Substitutions in a minibinder against carbonic anhydrase

Target, carbonic anhydrase: MSSDTPKNSTEFVAGNATIVGDVNLGKKTGIWFGAVLRADNDSITVGDGSNIQDNCVVHVSDKHPVTIGKDVSIGHGAIVHGCTIKDRVLVGMGAIILNGAEIGEDTIIGAGAVVTENKVIPPGSLVMGVPGKVIKELTEEQKISIERNAEIYRGLAERYANE

Starting minibinder, 91 residues: GPGENEPLSDEERAAYKAELKETYDEMVDAGMPKPEAAYIVEVFLILLDADDGDPEYARARRRAMRWLRRLKPVLLAHGRAYRAVAERRAQ

The two are predicted to dock like this:
Amino acid sequence: MSSDTPKNSTEFVAGNATIVGDVNLGKKTGIWFGAVLRADNDSITVGDGSNIQDNCVVHVSDKHPVTIGKDVSIGHGAIVHGCTIKDRVLVGMGAIILNGAEIGEDTIIGAGAVVTENKVIPPGSLVMGVPGKVIKELTEEQKISIERNAEIYRGLAERYANE
Amino acid sequence: GPGENEPLSDEERAAYKAELKETYDEMVDAGMPKPEAAYIVEVFLILLDADDGDPEYARARRRAMRWLRRLKPVLLAHGRAYRAVAERRAQ
Repeated sequence: MSSDTPKNSTEFVAGNATIVGDVNLGKKTGIWFGAVLRADNDSITVGDGSNIQDNCVVHVSDKHPVTIGKDVSIGHGAIVHGCTIKDRVLVGMGAIILNGAEIGEDTIIGAGAVVTENKVIPPGSLVMGVPGKVIKELTEEQKISIERNAEIYRGLAERYANE
Repeated sequence: GPGENEPLSDEERAAYKAELKETYDEMVDAGMPKPEAAYIVEVFLILLDADDGDPEYARARRRAMRWLRRLKPVLLAHGRAYRAVAERRAQ
């Protein structure tokens, strides 16, 4: 039975997504197919307008909550574990972000990158590789694309929430 | 050693861009909304177009393309889920 998602919420939560524990979802968020948000030892907060795409895992450790800001996109298959992600960040498909990391606003984390424990990524960064390293500052056009993508997913989430 | 650390050749870069176009078409054909498919491709284009002065970044780009290929079945299944929902609602 996958029909238990409330119709009057401000977000879309896919029927096969798993949400456990102290999880706080902002308005116009989307939690997509097969995603797991598990806040069993600390909290998860997802800011307004953000999306957690297919098969993502968001998990915490004691004293390592997850805070995700506004207009963030967490790409398919990414793992977000015990870290802080500021506003307007795009986490690439299959990327891994570990305990205590802090991702500054207006940043792109490349697909398959691994941001190691306690790493602090400055705002406006393009991060790639294993371990993830800042390779460039984003252009203004690239920062705008992050917001544009979040807007697309807000539209999709609204469509699915009204169905 | 391994070709993973060599800078991307012009031929390799062009091949990846062609693969992204094919992947866009496959996602849309499976049922994924065009804006979503375009976003996925745009992110990979940003990664491919970053300056390439360091072999480690060439390896990271190759890794990113491998992740796209590994997750493509999930992306296509996502598109088919969209189509299936639309088809049931049209009934």

The site on the target had a largely nonpolar stretch of strands and loops, including L90, M93, I108, G110 to G112, M128 and I135. Beside it ran a helical face carrying R148, N149, I152, Y153, L156 and Y160, and further loops supplied W32, F33, D54 and H76. The binder covered this surface mainly with its second and third helices.

All structures here came from modelling, and the effects on binding were computed from them rather than measured. Each variant was made from and compared with the parent sequence, meaning the best design up to that point. Substitutions always refer to the binder.

1. Predicted affinity after D51L was greatly reduced. Binder D51 sat in a loop and only grazed target K136, yet with leucine there the binder could not be placed reliably on the target. So faint a contact hardly explained the loss. The aspartate may have supported the shape of the loop or offered a useful charge near the lysine.

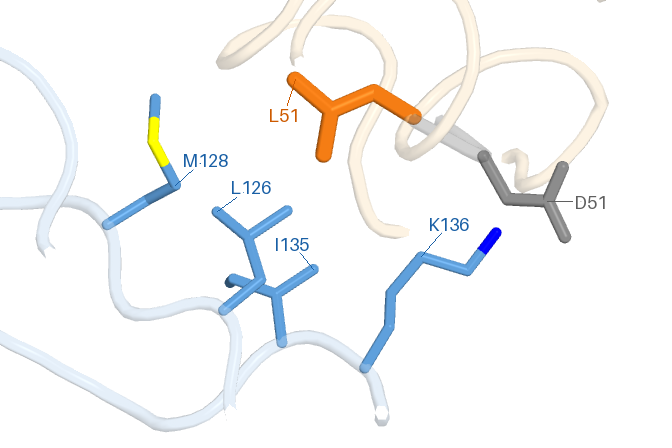
D51L near target L126, M128, I135 and K136, with the old side chain in gray, the new one in orange and target residues in blue. Each close-up shows one of several predicted models, with close polar atoms joined by dashes; the discussion ignores those that don't recur across predictions.

2. Y39L, I46Q and D51R together weakened predicted affinity severely, and again no dependable bound arrangement emerged. In the parent sequence, Y39 on helix 2 lay against target L90 and Y153 and hydrogen-bonded to N149, while binder I46 met target I108 and Q142. The blame could not be divided, although both variants so far had given up D51.

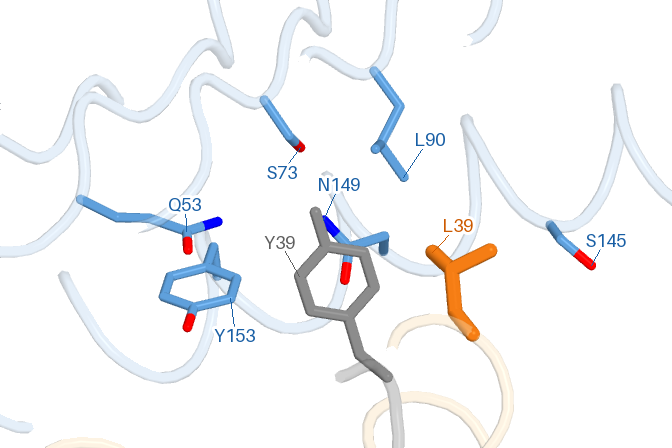
Y39L among target L90, S145, N149 and Y153.

3. In the model, L47F with Y57F appeared to leave the binder no better or worse at binding. On helix 2, F47 kept the leucine's contacts with target G110 and M128 and added I108 and L126. On helix 3, F57 reached target M128 and K133 as well as I135. Elsewhere some contacts formed, while binder P33 left target L156 and binder Y82 left target W32. Touching more of the strands brought no net benefit, and neither substitution was kept.

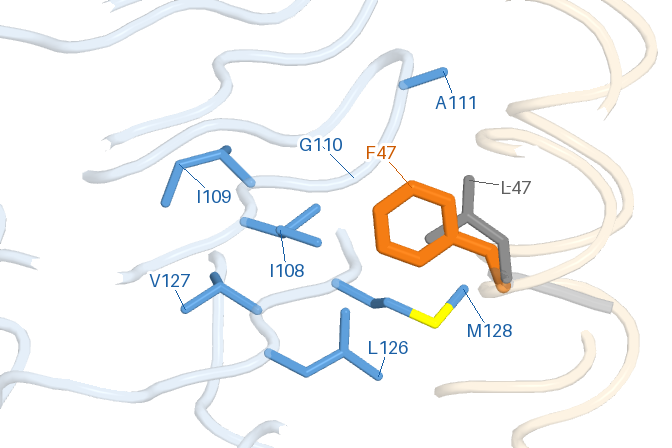
L47F beside target I108, G110, L126 and M128.

4. R59W, placed in the parent sequence, seemed inconsequential for predicted binding. The arginine on helix 3 had only brushed target V130, whereas tryptophan rested on both G129 and V130. Contacts elsewhere were both gained and lost. This position was perhaps too peripheral for extra nonpolar surface to matter, and the starting design remained the parent sequence.

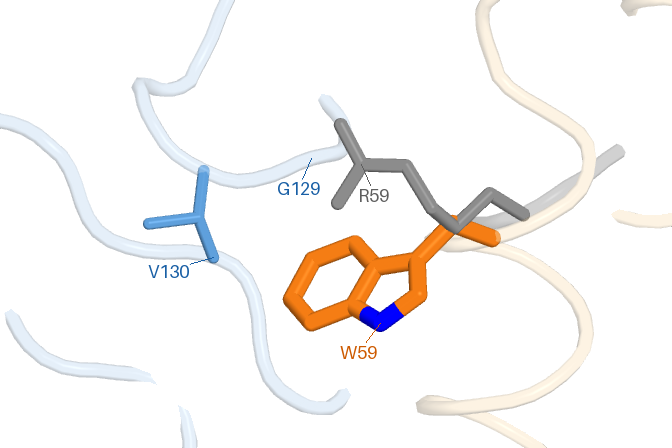
R59W next to target G129 and V130.

5. Predicted affinity improved after P35E. Both residues lay against target I152, so the contacts did not explain the gain. Proline lacks a backbone amide hydrogen, and glutamate may have suited helix 2 better. Its negative charge may also have complemented a target face bearing R148 and R159, though it formed no salt bridge. E35 was carried forward.

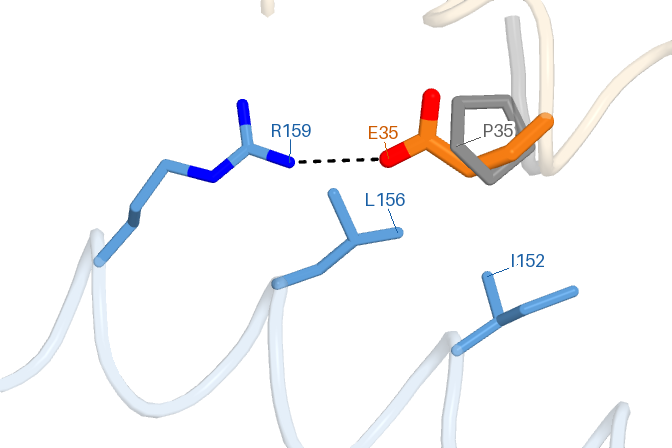
P35E with target I152, L156 and R159.

6. Combining Y39F, R63Q and E87A weakened computed affinity. Binder F39 still met target L90 and N149 and added S145, and position 87 had no lasting contact before or after. The clearest change was on helix 3, where R63 had hydrogen-bonded to the backbone of target G112 and leaned on V130. The shorter glutamine merely skimmed target G129 and V130, making it a likely contributor, though this variant did not isolate it.

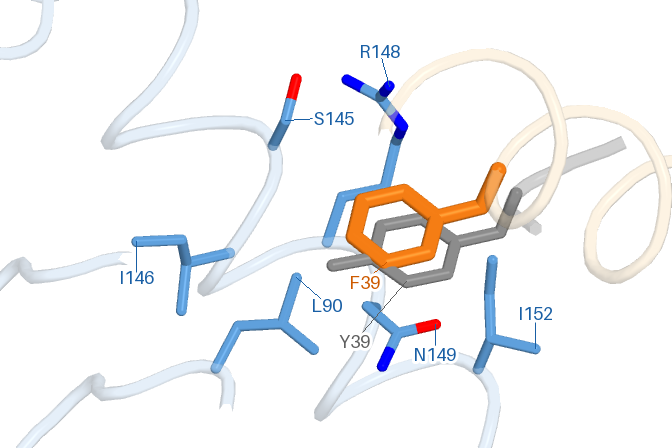
Y39F facing target L90, S145, N149 and I152.

7. A64L appeared to leave the modelled binder far worse at binding. The alanine on helix 3 had been just within reach of target A111 and M128. Leucine pressed on A111, but binder R63 lost its hold on target G112 and V130, and binder L75 came away from target H76. The larger side chain probably acted as a wedge, so a light contact here need not have meant spare room.

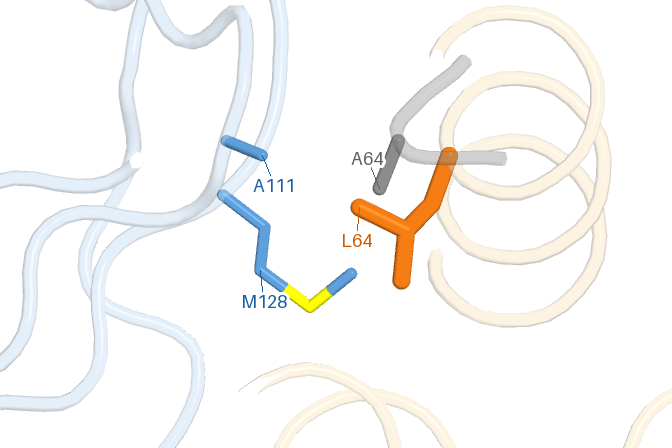
A64L opposite target A111 and M128.

8. E35M and E56N, introduced together, seemed strongly unfavorable to predicted binding. Binder M35 still touched target I152, but N56 on helix 3 lost the glutamate's salt bridge to target K133 and found no other partner. Binder Y82 also parted from target W32. Each substitution removed a negative charge near basic target residues, and either or both could have been responsible.

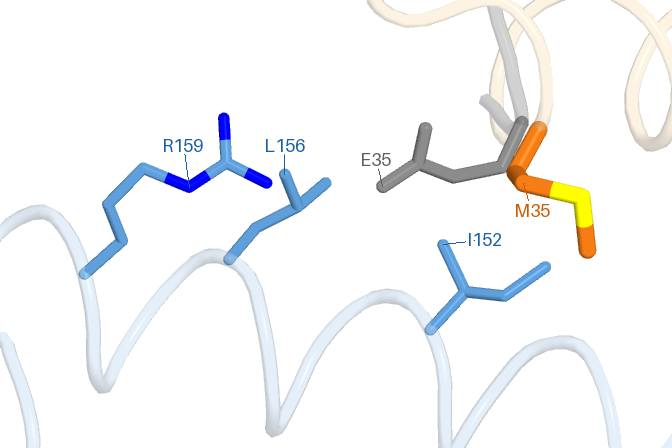
E35M alongside target I152, L156 and R159.

9. Computed affinity after E42D, Y57F and Y82W was reduced. Binder E42 on helix 2 had only a glancing contact with target S145 in this parent sequence, and the shorter aspartate had no steady one. Binder F57 stayed on target I135, while W82, late in helix 3, kept target W32 and Y160 but lost L156. The changes were chemically conservative, and their separate costs could not be told apart.

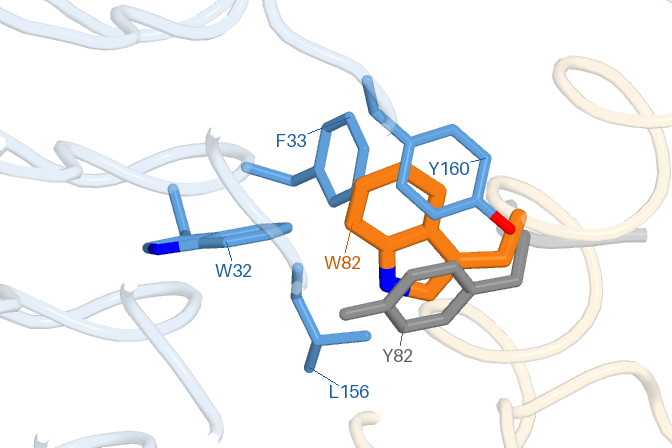
Y82W among target W32, F33, L156 and Y160.

10. E35R on its own weakened predicted affinity. Arginine lay against target I152, as proline, glutamate and methionine had, so that contact did not distinguish them. Charge was a plausible explanation, since a positive side chain could have been repelled by target R148 or R159. That reading also fitted the gain with glutamate and the loss in the variant containing methionine.

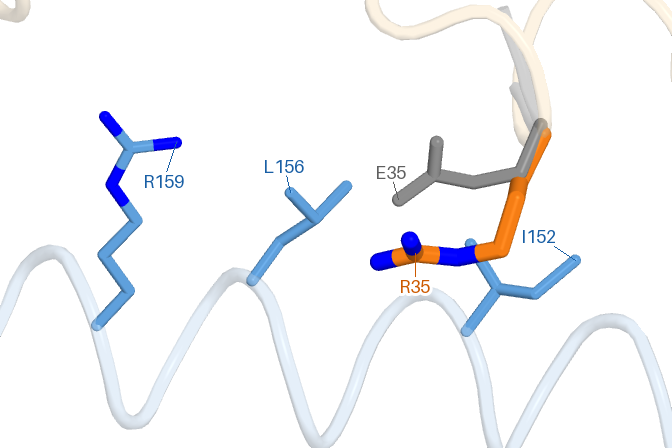
E35R near target I152, L156 and R159.

11. In the model, R63T appeared to make the binder worse at binding. Threonine scarcely reached target G112, and both the backbone hydrogen bond there and the contact with target V130 disappeared. This single substitution supported the suspicion from variant 6: the position seemed to need arginine's length and hydrogen-bond donors to engage that loop.

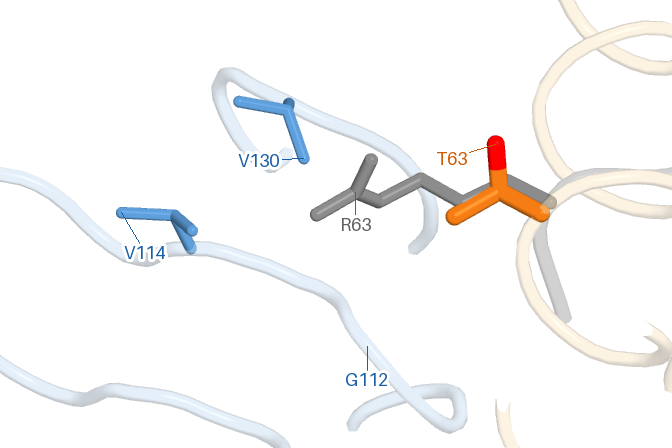
R63T beside target G112, V114 and V130.

12. E36M, L71F and Y82F, placed in the parent sequence, seemed unfavorable to predicted binding. On helix 2, M36 touched target I152, Y153 and L156 but gave up the glutamate's hydrogen bonds to H76 and Y153. On helix 3, F71 spread from target M93 onto H76, G77 and G94, while F82 kept target L156 and lost W32 and Y160. The added nonpolar contact apparently did not repay these losses, though no single cause was isolated.

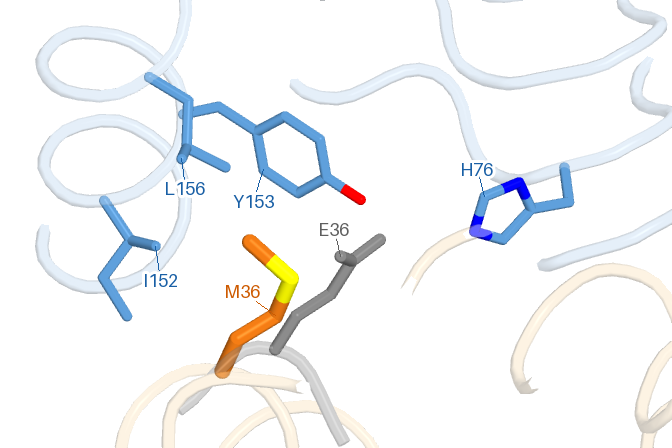
E36M with target H76, I152, Y153 and L156.

13. Predicted affinity fell sharply after L47H. Histidine retained the contacts with target G110 and M128 and even added a hydrogen bond to the backbone of A111. The likely cost was burying a polar ring in a greasy patch, where that bond might not replace the ones lost to water. Size alone seemed less likely, because phenylalanine had been tolerated here in variant 3.

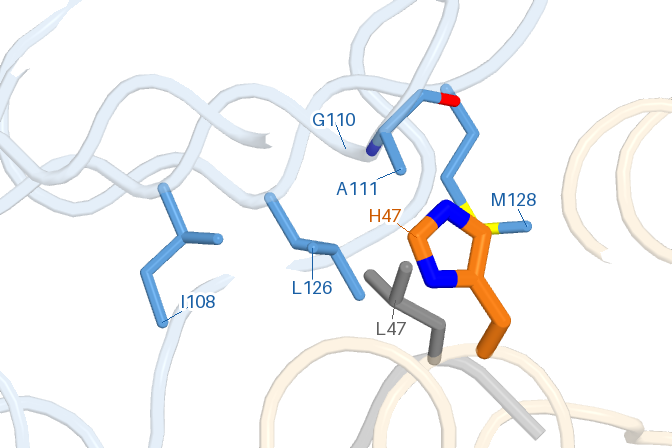
L47H among target I108, G110, A111, L126 and M128.

14. Y39V with V43N greatly improved predicted affinity. These positions lay one turn apart on helix 2. In the parent sequence, Y39 touched target L90 and N149 without a hydrogen bond, and V43 touched L90. Afterwards V39 met target N149 and I152, while N43 kept target L90 and hydrogen-bonded to N149. Removing the bulky ring may have let the two amides pair up, but neither substitution was tried alone. Both joined E35 in the parent sequence.

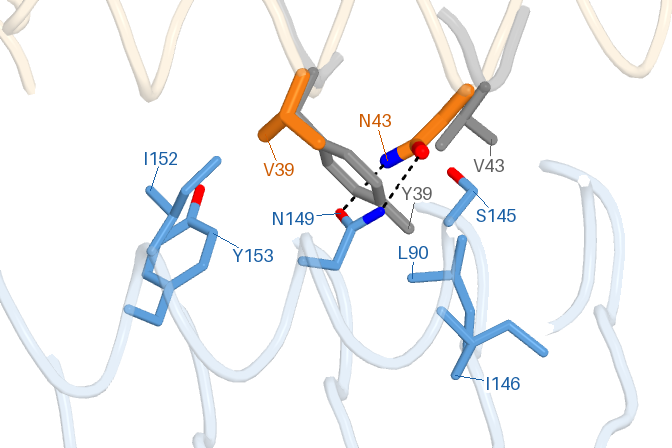
Y39V and V43N facing target L90, N149, I152 and Y153.

15. E36W appeared to leave the modelled binder much worse at binding. The glutamate had hydrogen-bonded to target Y153 and nestled against Y153 and L156. With tryptophan the placement of the binder was too uncertain to read new contacts from. Crowding and loss of the polar interaction were both plausible, and the latter agreed with variant 12.

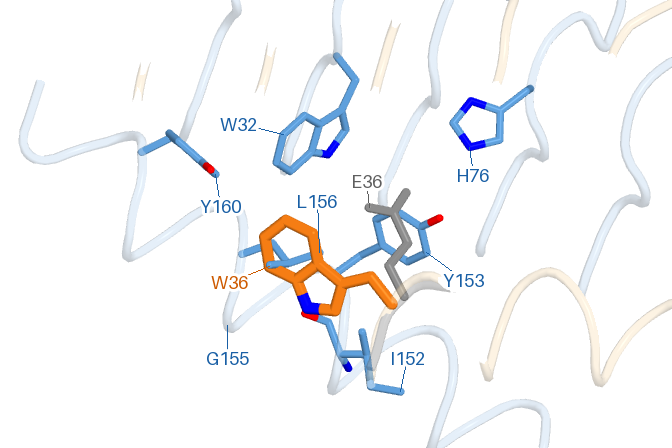
E36W, with the variant laid onto the parent sequence's pose, near target W32, H76, Y153 and L156.

16. R61I, Y82A and R89Q, all on helix 3, together seemed favorable to predicted binding. Position 61 only grazed target M128 either way, and A82 kept target Y160 while giving up L156. Binder Q89 exchanged the arginine's faint contact with target E163 for a hydrogen bond to the backbone of R159. Elsewhere, binder A64 and L68 reached target A111 and M93 respectively, and the backbone of binder A50 hydrogen-bonded to target K136. Smaller side chains may have let the helix settle closer. All three were carried forward, with the credit undivided.

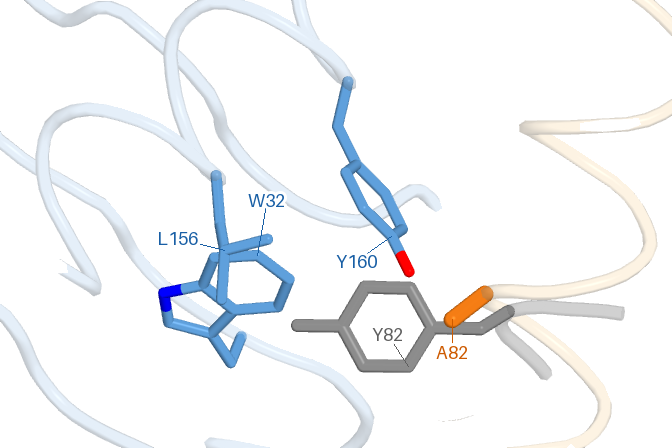
Y82A next to target W32, L156 and Y160.

17. Computed affinity improved after Y57V, and the substitution was kept. Valine stayed on target I135 but lost the tyrosine's contact with M128, and the recent contacts of binder A50 and L68 also vanished. These losses did not explain the gain. A compact nonpolar side chain may simply have fitted more easily against the target strand.

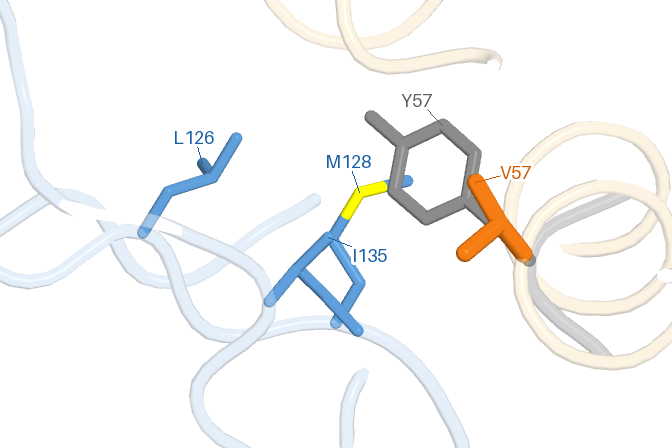
Y57V beside target L126, M128 and I135.

The best design overall was variant 17, which carried P35E, Y39V, V43N, Y57V, R61I, Y82A and R89Q. It was predicted to bind far better than the starting design, and its interface was modelled with confidence.

Final sequence: GPGENEPLSDEERAAYKAELKETYDEMVDAGMPKEEAAVIVENFLILLDADDGDPEVARAIRRAMRWLRRLKPVLLAHGRAARAVAERQAQ

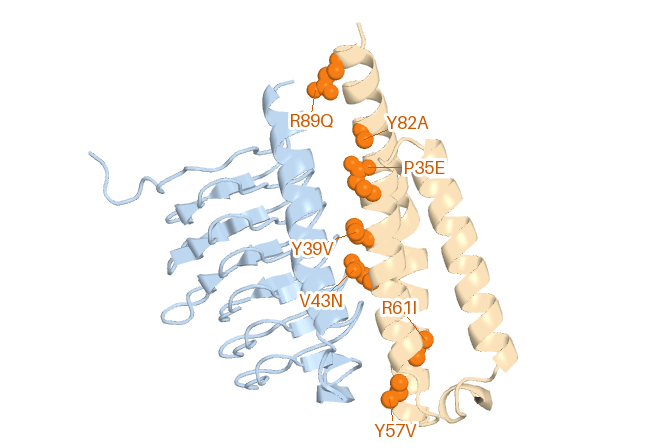
The whole final complex, with the target in pale blue, the binder in pale orange and side chains that differ from the start as orange spheres.

Taken together, the predictions favored a nonpolar center, with binder F44, I46 and L47 against target M93, I108, G110, A111 and M128. Binder W67, L71, L75 and H78 covered the neighboring loops, although of these only L71 was varied. Position 47 did best as a hydrophobic residue, 57 as a compact valine on target I135, and 64 as a small alanine opposite target A111.

Around that center they favored well-placed polar groups: binder E36 at target Y153, binder R63 at the backbone of target G112, and binder N43, accompanied by V39, at target N149. That last pairing gave the largest predicted step forward. Glutamate was preferred at binder position 35. Support for binder E56 opposite target K133, and for the binder's I61, A82 and Q89, came only from combined substitutions.

The predictions argued against extra bulk at binder position 64, a polar ring at 47, a positive charge at 35, shortening R63, making E36 hydrophobic and replacing the loop residue D51. Larger side chains often touched more of this target without improving predicted binding, while the favored variants tended to combine modest size with hydrogen bonds in the right places.